Biochemist: The target is the phage-related minor tail protein from Mannheimia haemolytica, possibly just one domain of it.

Target sequence: MATGASSEDMAKIAISSMQQFGIKEEDIGRALDMAVAAGQAGSFELAYMASWLPQQMAAAKQAGLSSIEGFERLLIANQQARVTAGTSDEAGNNLVNLLGKITAKETNERFKNIEYKSVEDQT

Starting minibinder: MSTFIEEIEKQEEKVDPKNEKLRELLKIFYDIVLENEDDEELAPFKTPEGVEQAFKILKLFASR

This is the structural model for those sequences.
């Protein structure tokens, strides 16, 4: 990995991708290679991925992303957010906020629908 | 009518009618913005550029 990111940064990304997205140990090398490539091609750098991806993966998992395919989409989402943000920290935070609000709203809607259906059916 | 609503309608015209997940996510995005007009955390996504950006991001999450 030919970047400025520390080994600690790479470990944070790897551990979170395994814990949140279920990426298997055999695929971690590919996942990290994707992260390196995205940071080199875009303006959302690898060091900032270590800062933001753990929070983002937790939220994105609730939005339905998982596996290495979902991880790739999350990487692209950060690069998209960086286009309109002035800094990488702003981009990472904006994406966390968007995902957090969407998943909170989505969860409330699903809970409301399930609870009402279950109660009506039991009577 | 705000420029946010106009931009959302513009982006909705681009949605494949068969992509139910993207339509759901876009509706959720619309609802959270309207319910939280004073929420500065969503401010980056309320401009026309921000709406377009949010749509591209939601499209990535709805793929599949």
């Amino acid at each position: 990995m030919a970047t400025g990111a520390s080994s600690e940064d790479m470990a944070k990304i790897a551990i979170s991708s395994m814990q949140q997205f279920g990426i298997k140990e055999e695929d971690i090398g590919r996942a990290l290679d994707m992260a390196v490539a995205a940071g080199q091609a875009g303006s959302f750098e690898l060091a900032y991925m270590a800062s933001w991806l753990p929070q983002q993966m937790a939220a994105a998992k609730q939005a339905g992303l998982s596996s290495i395919e979902g991880f790739e989409r999350l990487l692209i989402a950060n690069q998209q957010a960086r286009v309109t943000a002035g800094t990488s920290d702003e981009a990472g935070n904006n994406l966390v906020n968007l995902l957090g609000k969407i998943t909170a709203k989505e969860t409330n809607e699903r809970f409301k629908n399930i609870e009402y259906k279950s109660v009506e059916d039991q009577t | 009518m705000s420029t946010f609503i106009e931009e959302i309608e513009k982006q909705e015209e681009k949605v494949d009618p068969k992509n139910e997940k993207l339509r759901e996510l876009l509706k959720i995005f619309y609802d959270i913005v309207l319910e939280n007009e004073d929420d500065e955390e969503l401010a980056p996504f309320k401009t026309p550029e921000g709406v377009e950006q949010a749509f591209k991001i939601l499209k990535l999450f709805a793929s599949r």

Structural biologist: All the structures and binding outcomes here are computed, not measured.

Biochemist: The first trial makes E24→H/I28→R/E35→Y in the binder's second helix. What happens?

Structural biologist: Predicted binding is about the same, so the starting sequence remains the working design. H24 removes a negative charge near the target's E106, but Y35 gives up a salt bridge to its K105. Where I28 touches the target's I102, K105 and E106, arginine keeps only I102. Gains and losses may cancel.

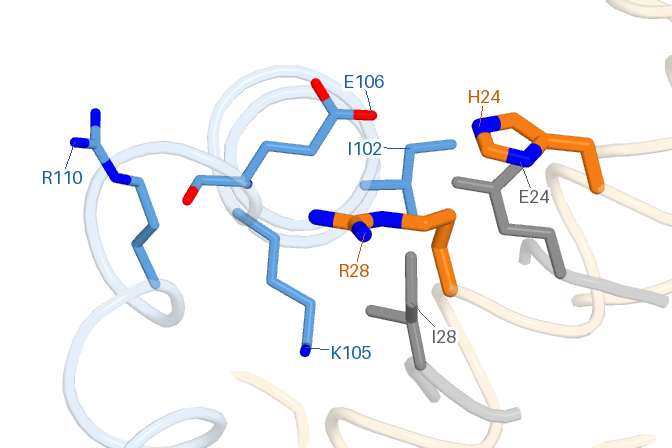
I28→R and E24→H near the target's I102, K105, E106 and R110, with old side chains gray, new ones orange and target residues blue. In every panel, a dashed line is a polar contact in that particular model; the text follows the consensus of the predictions, so the two can differ.

Biochemist: What about E41→D, in the third helix?

Structural biologist: It makes no real difference to predicted binding and isn't kept. The shorter acid loses the salt bridge to the target's K101, but still lies against its N97 and adds a backbone hydrogen bond there.

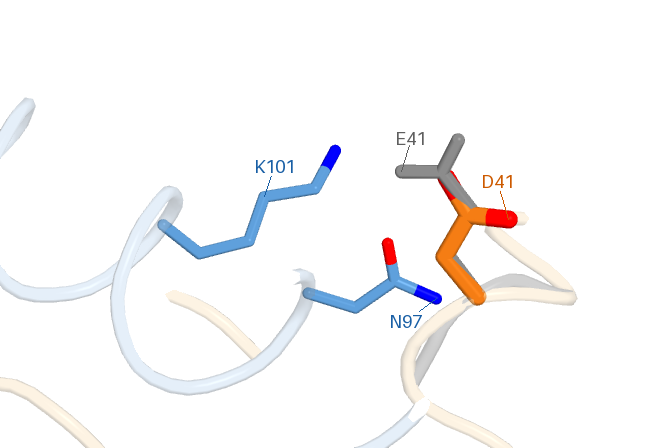
E41→D with the target's N97 and K101.

Biochemist: And E35→L on its own?

Structural biologist: Predicted binding holds level, and the working design stays. Leucine cannot replace glutamate's salt bridge to the target's K105 and finds no steady partner. That bridge seems dispensable, though small contact gains elsewhere may compensate.

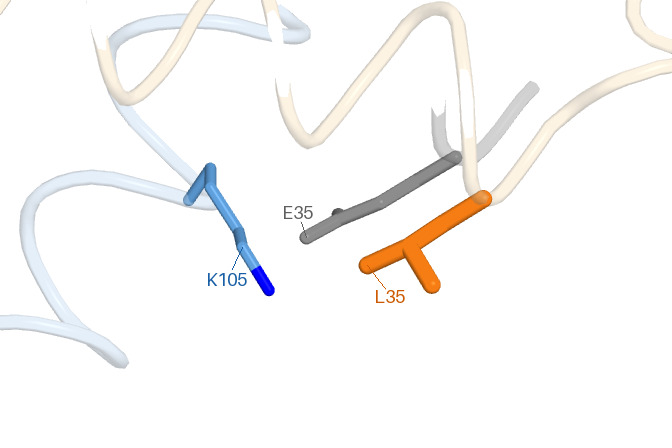
E35→L beside the target's K105.

Biochemist: How does I57→M/L60→D fare in the fourth helix?

Structural biologist: Predicted binding is far weaker, with no reliable bound arrangement, so both are dropped. In the working design, I57 rests on the target's A77, A81, L95 and L98, and L60 on its I76 and A77. Forcing aspartate's charge against that nonpolar surface is a plausible cause, but methionine may contribute.

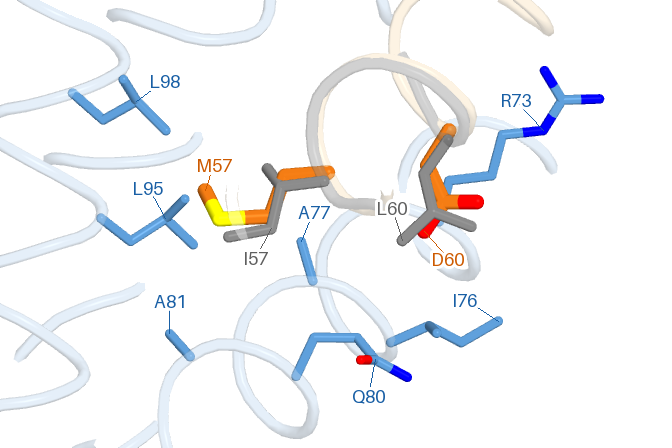
I57→M/L60→D laid onto the earlier pose, with target residues including I76, A77, A81, L95 and L98.

Biochemist: What does D39→Q/S63→Q do?

Structural biologist: It leaves predicted binding essentially unchanged, and neither is adopted. Neutralizing the binder's loop residue D39 removes a salt bridge to the target's K101. Position 63, in the fourth helix, keeps its hydrogen bond to the target's R73, which uses the backbone and so needn't depend on serine.

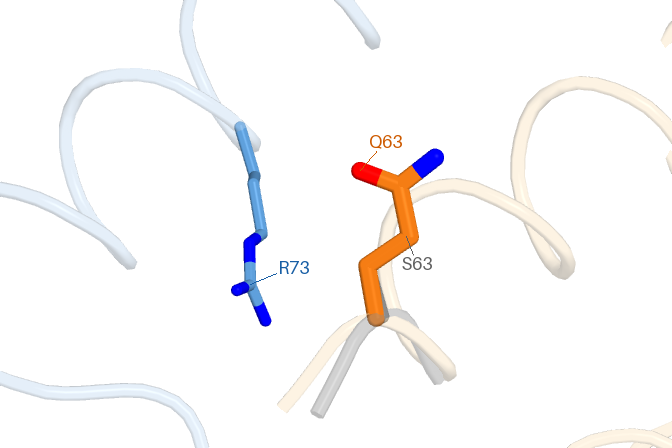
S63→Q with the target's R73.

Biochemist: And K56→L/R64→Y, toward the binder's C terminus?

Structural biologist: Predicted binding stays much as it is, as does the working design. Leucine only grazes the target's Q80, which K56 lies against. Tyrosine trades R64's salt bridge with the target's E69 for packing along its G64, L65, S66, G70 and R73, plus hydrogen bonds to S66. Extra contact doesn't guarantee a gain.

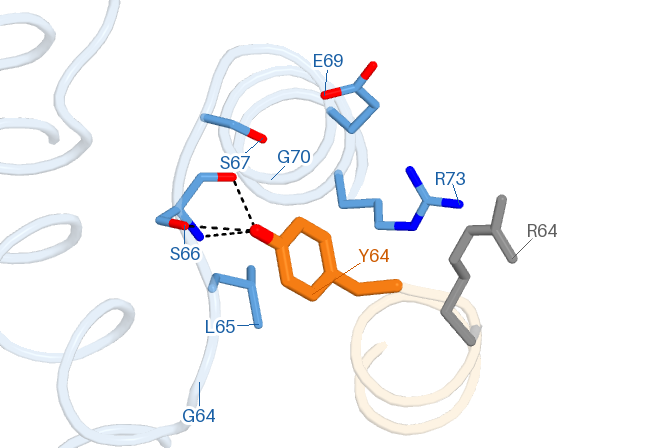
R64→Y with target residues including G64, L65, S66, E69, G70 and R73.

Biochemist: What comes of E41→Q?

Structural biologist: There is no appreciable change in predicted binding, so glutamate stays. The similarly sized but neutral amide keeps contact with the target's N97 and loses the bridge to its K101. As with aspartate, that ion pair appears to matter little.

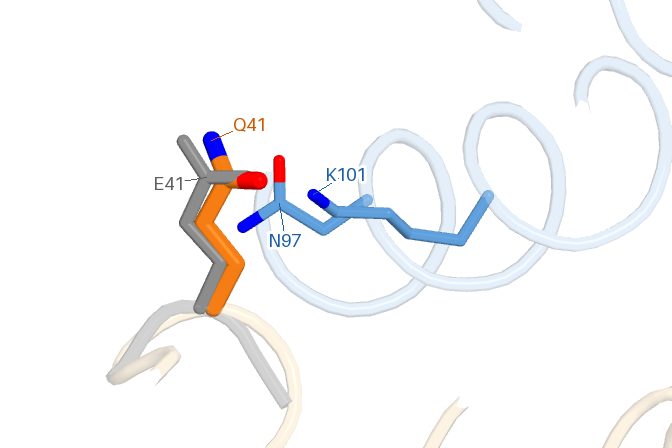
E41→Q with the target's N97 and K101.

Biochemist: How about F45→R, also in the third helix?

Structural biologist: Predicted binding weakens drastically, and the substitution is discarded. The phenylalanine ring sits against the target's N94 and L98, whereas the arginine variant has no dependable placement. This spot probably needs a nonpolar group and cannot satisfy a charge.

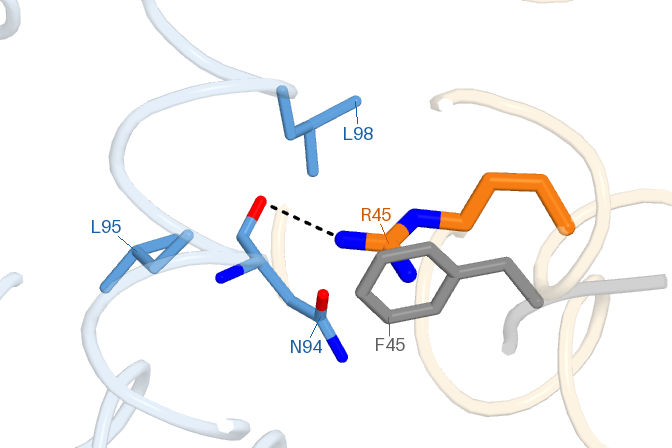
F45→R with the target's N94, L95 and L98.

Biochemist: What is the result of K21→R/R64→Q?

Structural biologist: Predicted binding is stronger, and this becomes the working design. In the second helix, R21 keeps lysine's salt bridge to the target's E106 and adds a hydrogen bond to its A63 backbone, as arginine's branched tip allows. Q64 loses the bridge to the target's E69, but no longer puts a positive charge beside its R73. Either substitution could be responsible.

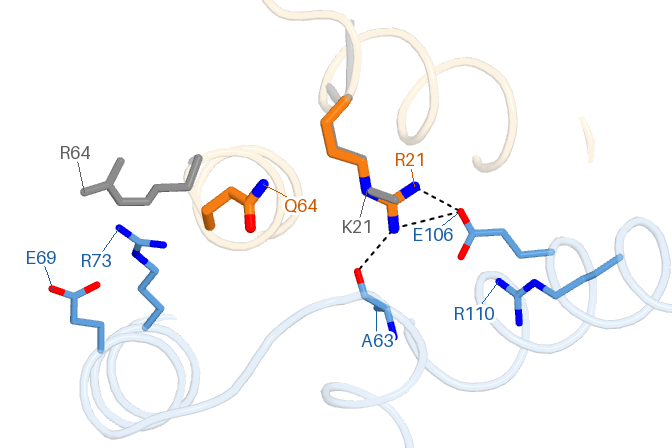
K21→R/R64→Q with the target's A63, E69, R73, E106 and R110.

Biochemist: From there, what does I32→R/D39→E/F45→I give?

Structural biologist: Much weaker predicted binding, with no convincing complex, so none is retained. Arginine replaces an isoleucine lying against the target's K101 and K105, inviting repulsion. Isoleucine at 45 removes the ring from the target's N94 and L98. Both seem likelier causes than D39→E, which preserves the charge that pairs with K101, but the trial cannot separate them.

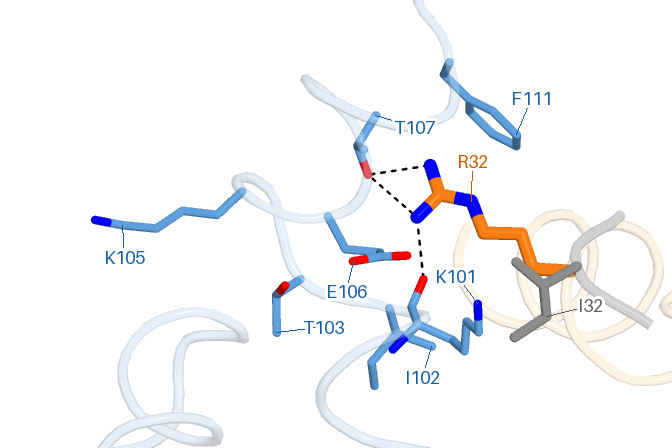
I32→R with target residues including K101, I102, K105 and E106.

Biochemist: And E35→H/A54→P?

Structural biologist: Binding is predicted to be far weaker, and the pair is rejected. No bound position emerges with any certainty. Earlier variants tolerate losing E35's bridge to the target's K105, so suspicion falls on proline. It replaces an alanine that just brushes the target's L98, and it could distort the binder's fourth helix.

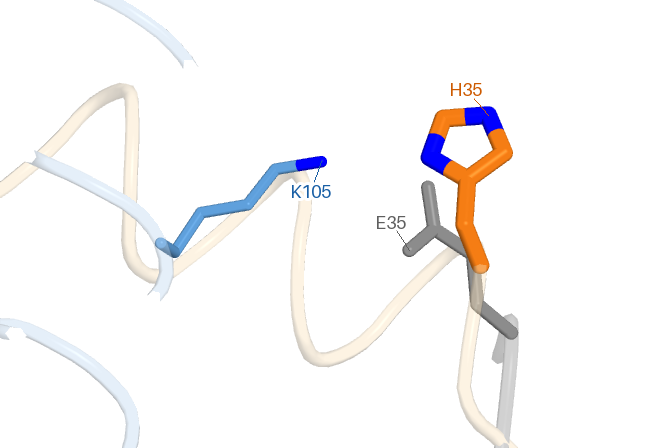
E35→H beside the target's K105.

Biochemist: What happens with F61→I, in that same helix?

Structural biologist: This strengthens predicted binding and joins the working design. Phenylalanine touches the target's A60, A63, L65 and L99, while isoleucine keeps only A63. However, the binder's I32 gains contact with the target's I102, and the binder's L60 gains a backbone hydrogen bond to R73. The smaller side chain may let the helices seat better.

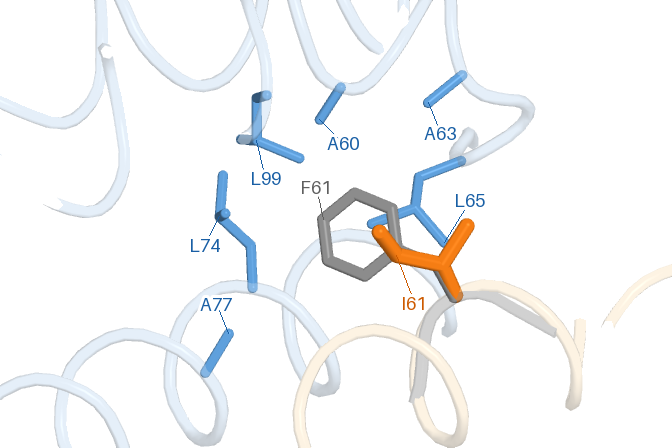
F61→I with target residues including A60, A63, L65 and L99.

Biochemist: How does Q11→L/E12→L/A54→V turn out?

Structural biologist: Predicted binding is stronger, and all three carry forward. Valine's extra methyl groups pack against the target's L98, which alanine scarcely reaches. The binder shifts: its P44 meets the target's A81, its E41 touches N94 and hydrogen-bonds to N97, and its D39 loses the bridge to K101. Valine is the obvious candidate, since the first-helix positions 11 and 12 have no steady target contact before or after, but the leucines could act indirectly.

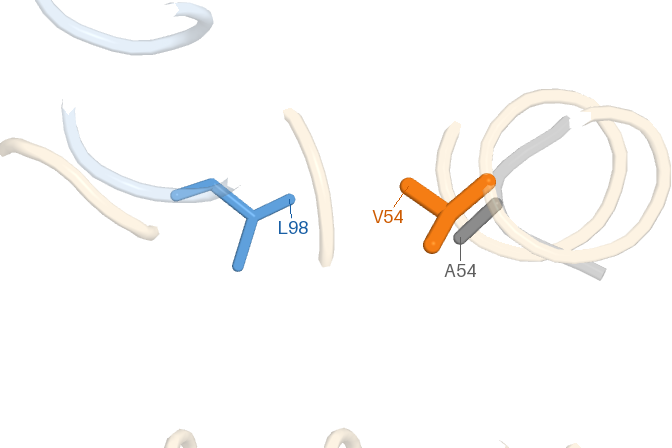
A54→V with the target's L98, the old binder laid onto the new pose.

Biochemist: What about E41→Y on this working design?

Structural biologist: It makes predicted binding much weaker and is set aside. Tyrosine spreads over the target's N94, N97 and K101 but loses glutamate's hydrogen bond to N97. Aspartate and glutamine are tolerated in the earlier pose, so perhaps this polar patch suits a modest polar side chain better than a bulky ring.

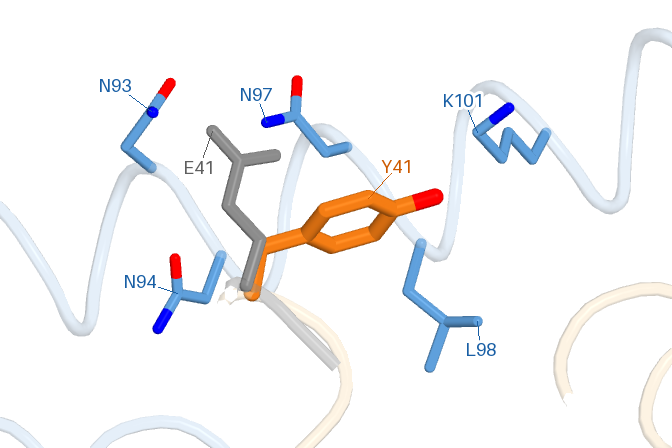
E41→Y with target residues including N94, N97 and K101.

Biochemist: And L25→T/F45→Y/Q64→M?

Structural biologist: Far weaker predicted binding leaves the working design as it is. T25 loses leucine's contact with the target's E106, and position 64 stays marginal. F45 now nestles among the target's A81, N94, L95 and L98, but tyrosine keeps only L98 as the binder shifts. Its hydroxyl may not fit there, although the other substitutions could share the blame.

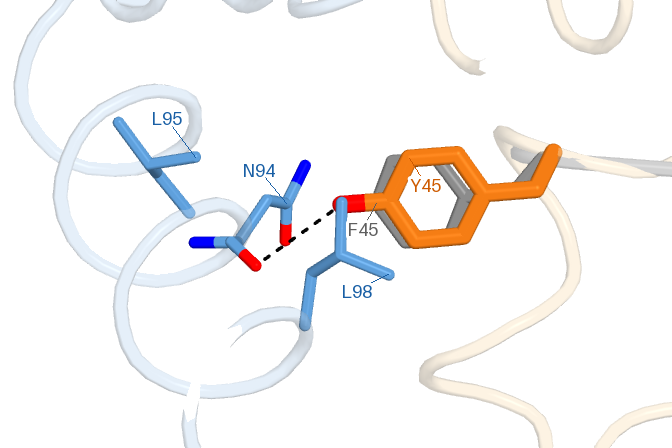
F45→Y with the target's N94, L95 and L98, the old binder laid onto the new pose.

Biochemist: What does I28→K/Q53→R/I61→F do?

Structural biologist: Predicted binding becomes much weaker, so none stays. K28 largely loses isoleucine's packing on the target's I102, K105 and E106. In the fourth helix, R53 abandons glutamine's hydrogen bond to the target's R73 for one to Q80, and reaches V83 and T84. F61 restores the previously less favored ring, touching the target's L65, A77 and L99. The binder moves, and no single cause can be isolated.

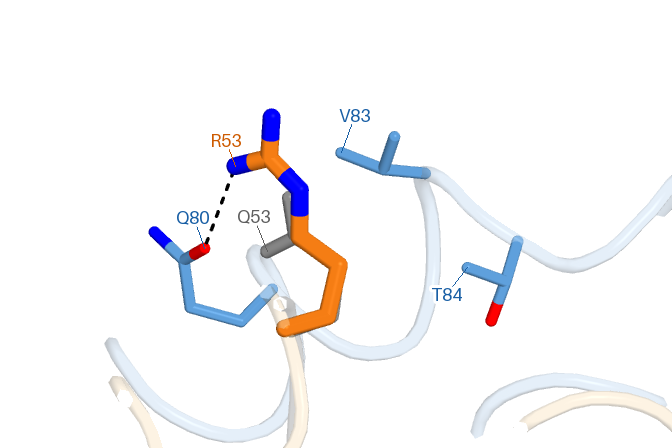
Q53→R with the target's Q80, V83 and T84, the old binder laid onto the new pose.

Biochemist: How does P44→Y fare, in the third helix?

Structural biologist: Binding is predicted to be much weaker, and proline stays. It fits against the target's A81 and T84, whereas tyrosine retains only T84. The binder shifts, and its F45 loses the target's A81 and L95, suggesting that the larger residue pries its neighbor out of place.

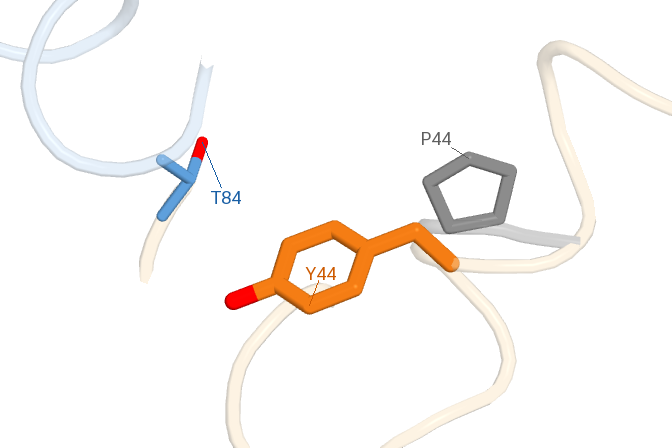
P44→Y with the target's T84, the old binder laid onto the new pose.

Biochemist: Which design is best overall?

Structural biologist: The one carrying Q11→L/E12→L/K21→R/A54→V/F61→I/R64→Q. Its predicted binding is far stronger than the starting design's, and its interface is modelled with confidence.

Final sequence: MSTFIEEIEKLLEKVDPKNERLRELLKIFYDIVLENEDDEELAPFKTPEGVEQVFKILKLIASQ

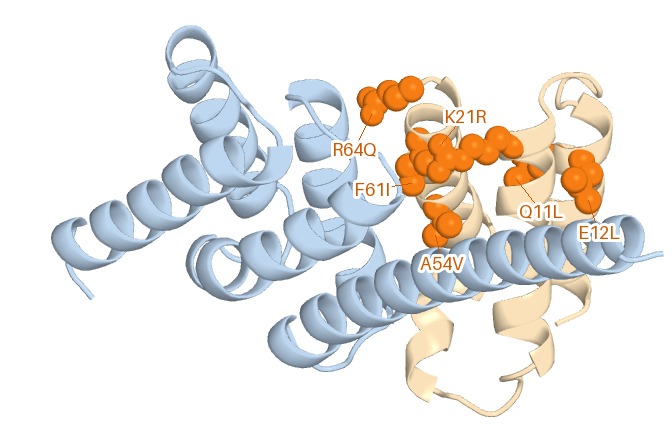
The final complex, with the target pale blue, the binder pale orange and side chains that differ from the start as orange spheres.

Biochemist: So what does this target want from a binder?

Structural biologist: The predictions favor well-fitted nonpolar side chains along its helices. The binder's F45 covers the target's A81, N94, L95 and L98, with compact P44 alongside and F29 and V54 also on L98. Binder residues I28, I32 and L58 meet the target's I102, while L60 and I61 meet its L65. Isoleucine is preferred to phenylalanine at 61.

Around that core, they favor the binder's R21 pairing with the target's E106, Q53 hydrogen-bonding to its R73, a modest polar residue at 41 near its N97, and neutral glutamine at 64. Support for 21, 53, 54 and 64 comes only from combined substitutions. Salt bridges to the target's K101 and K105 look optional.

The predictions most clearly disfavor arginine at binder position 45 and tyrosine at 41 or 44. Combined substitutions also caution against other replacements for F45, charges at 32 or 60, and proline at 54.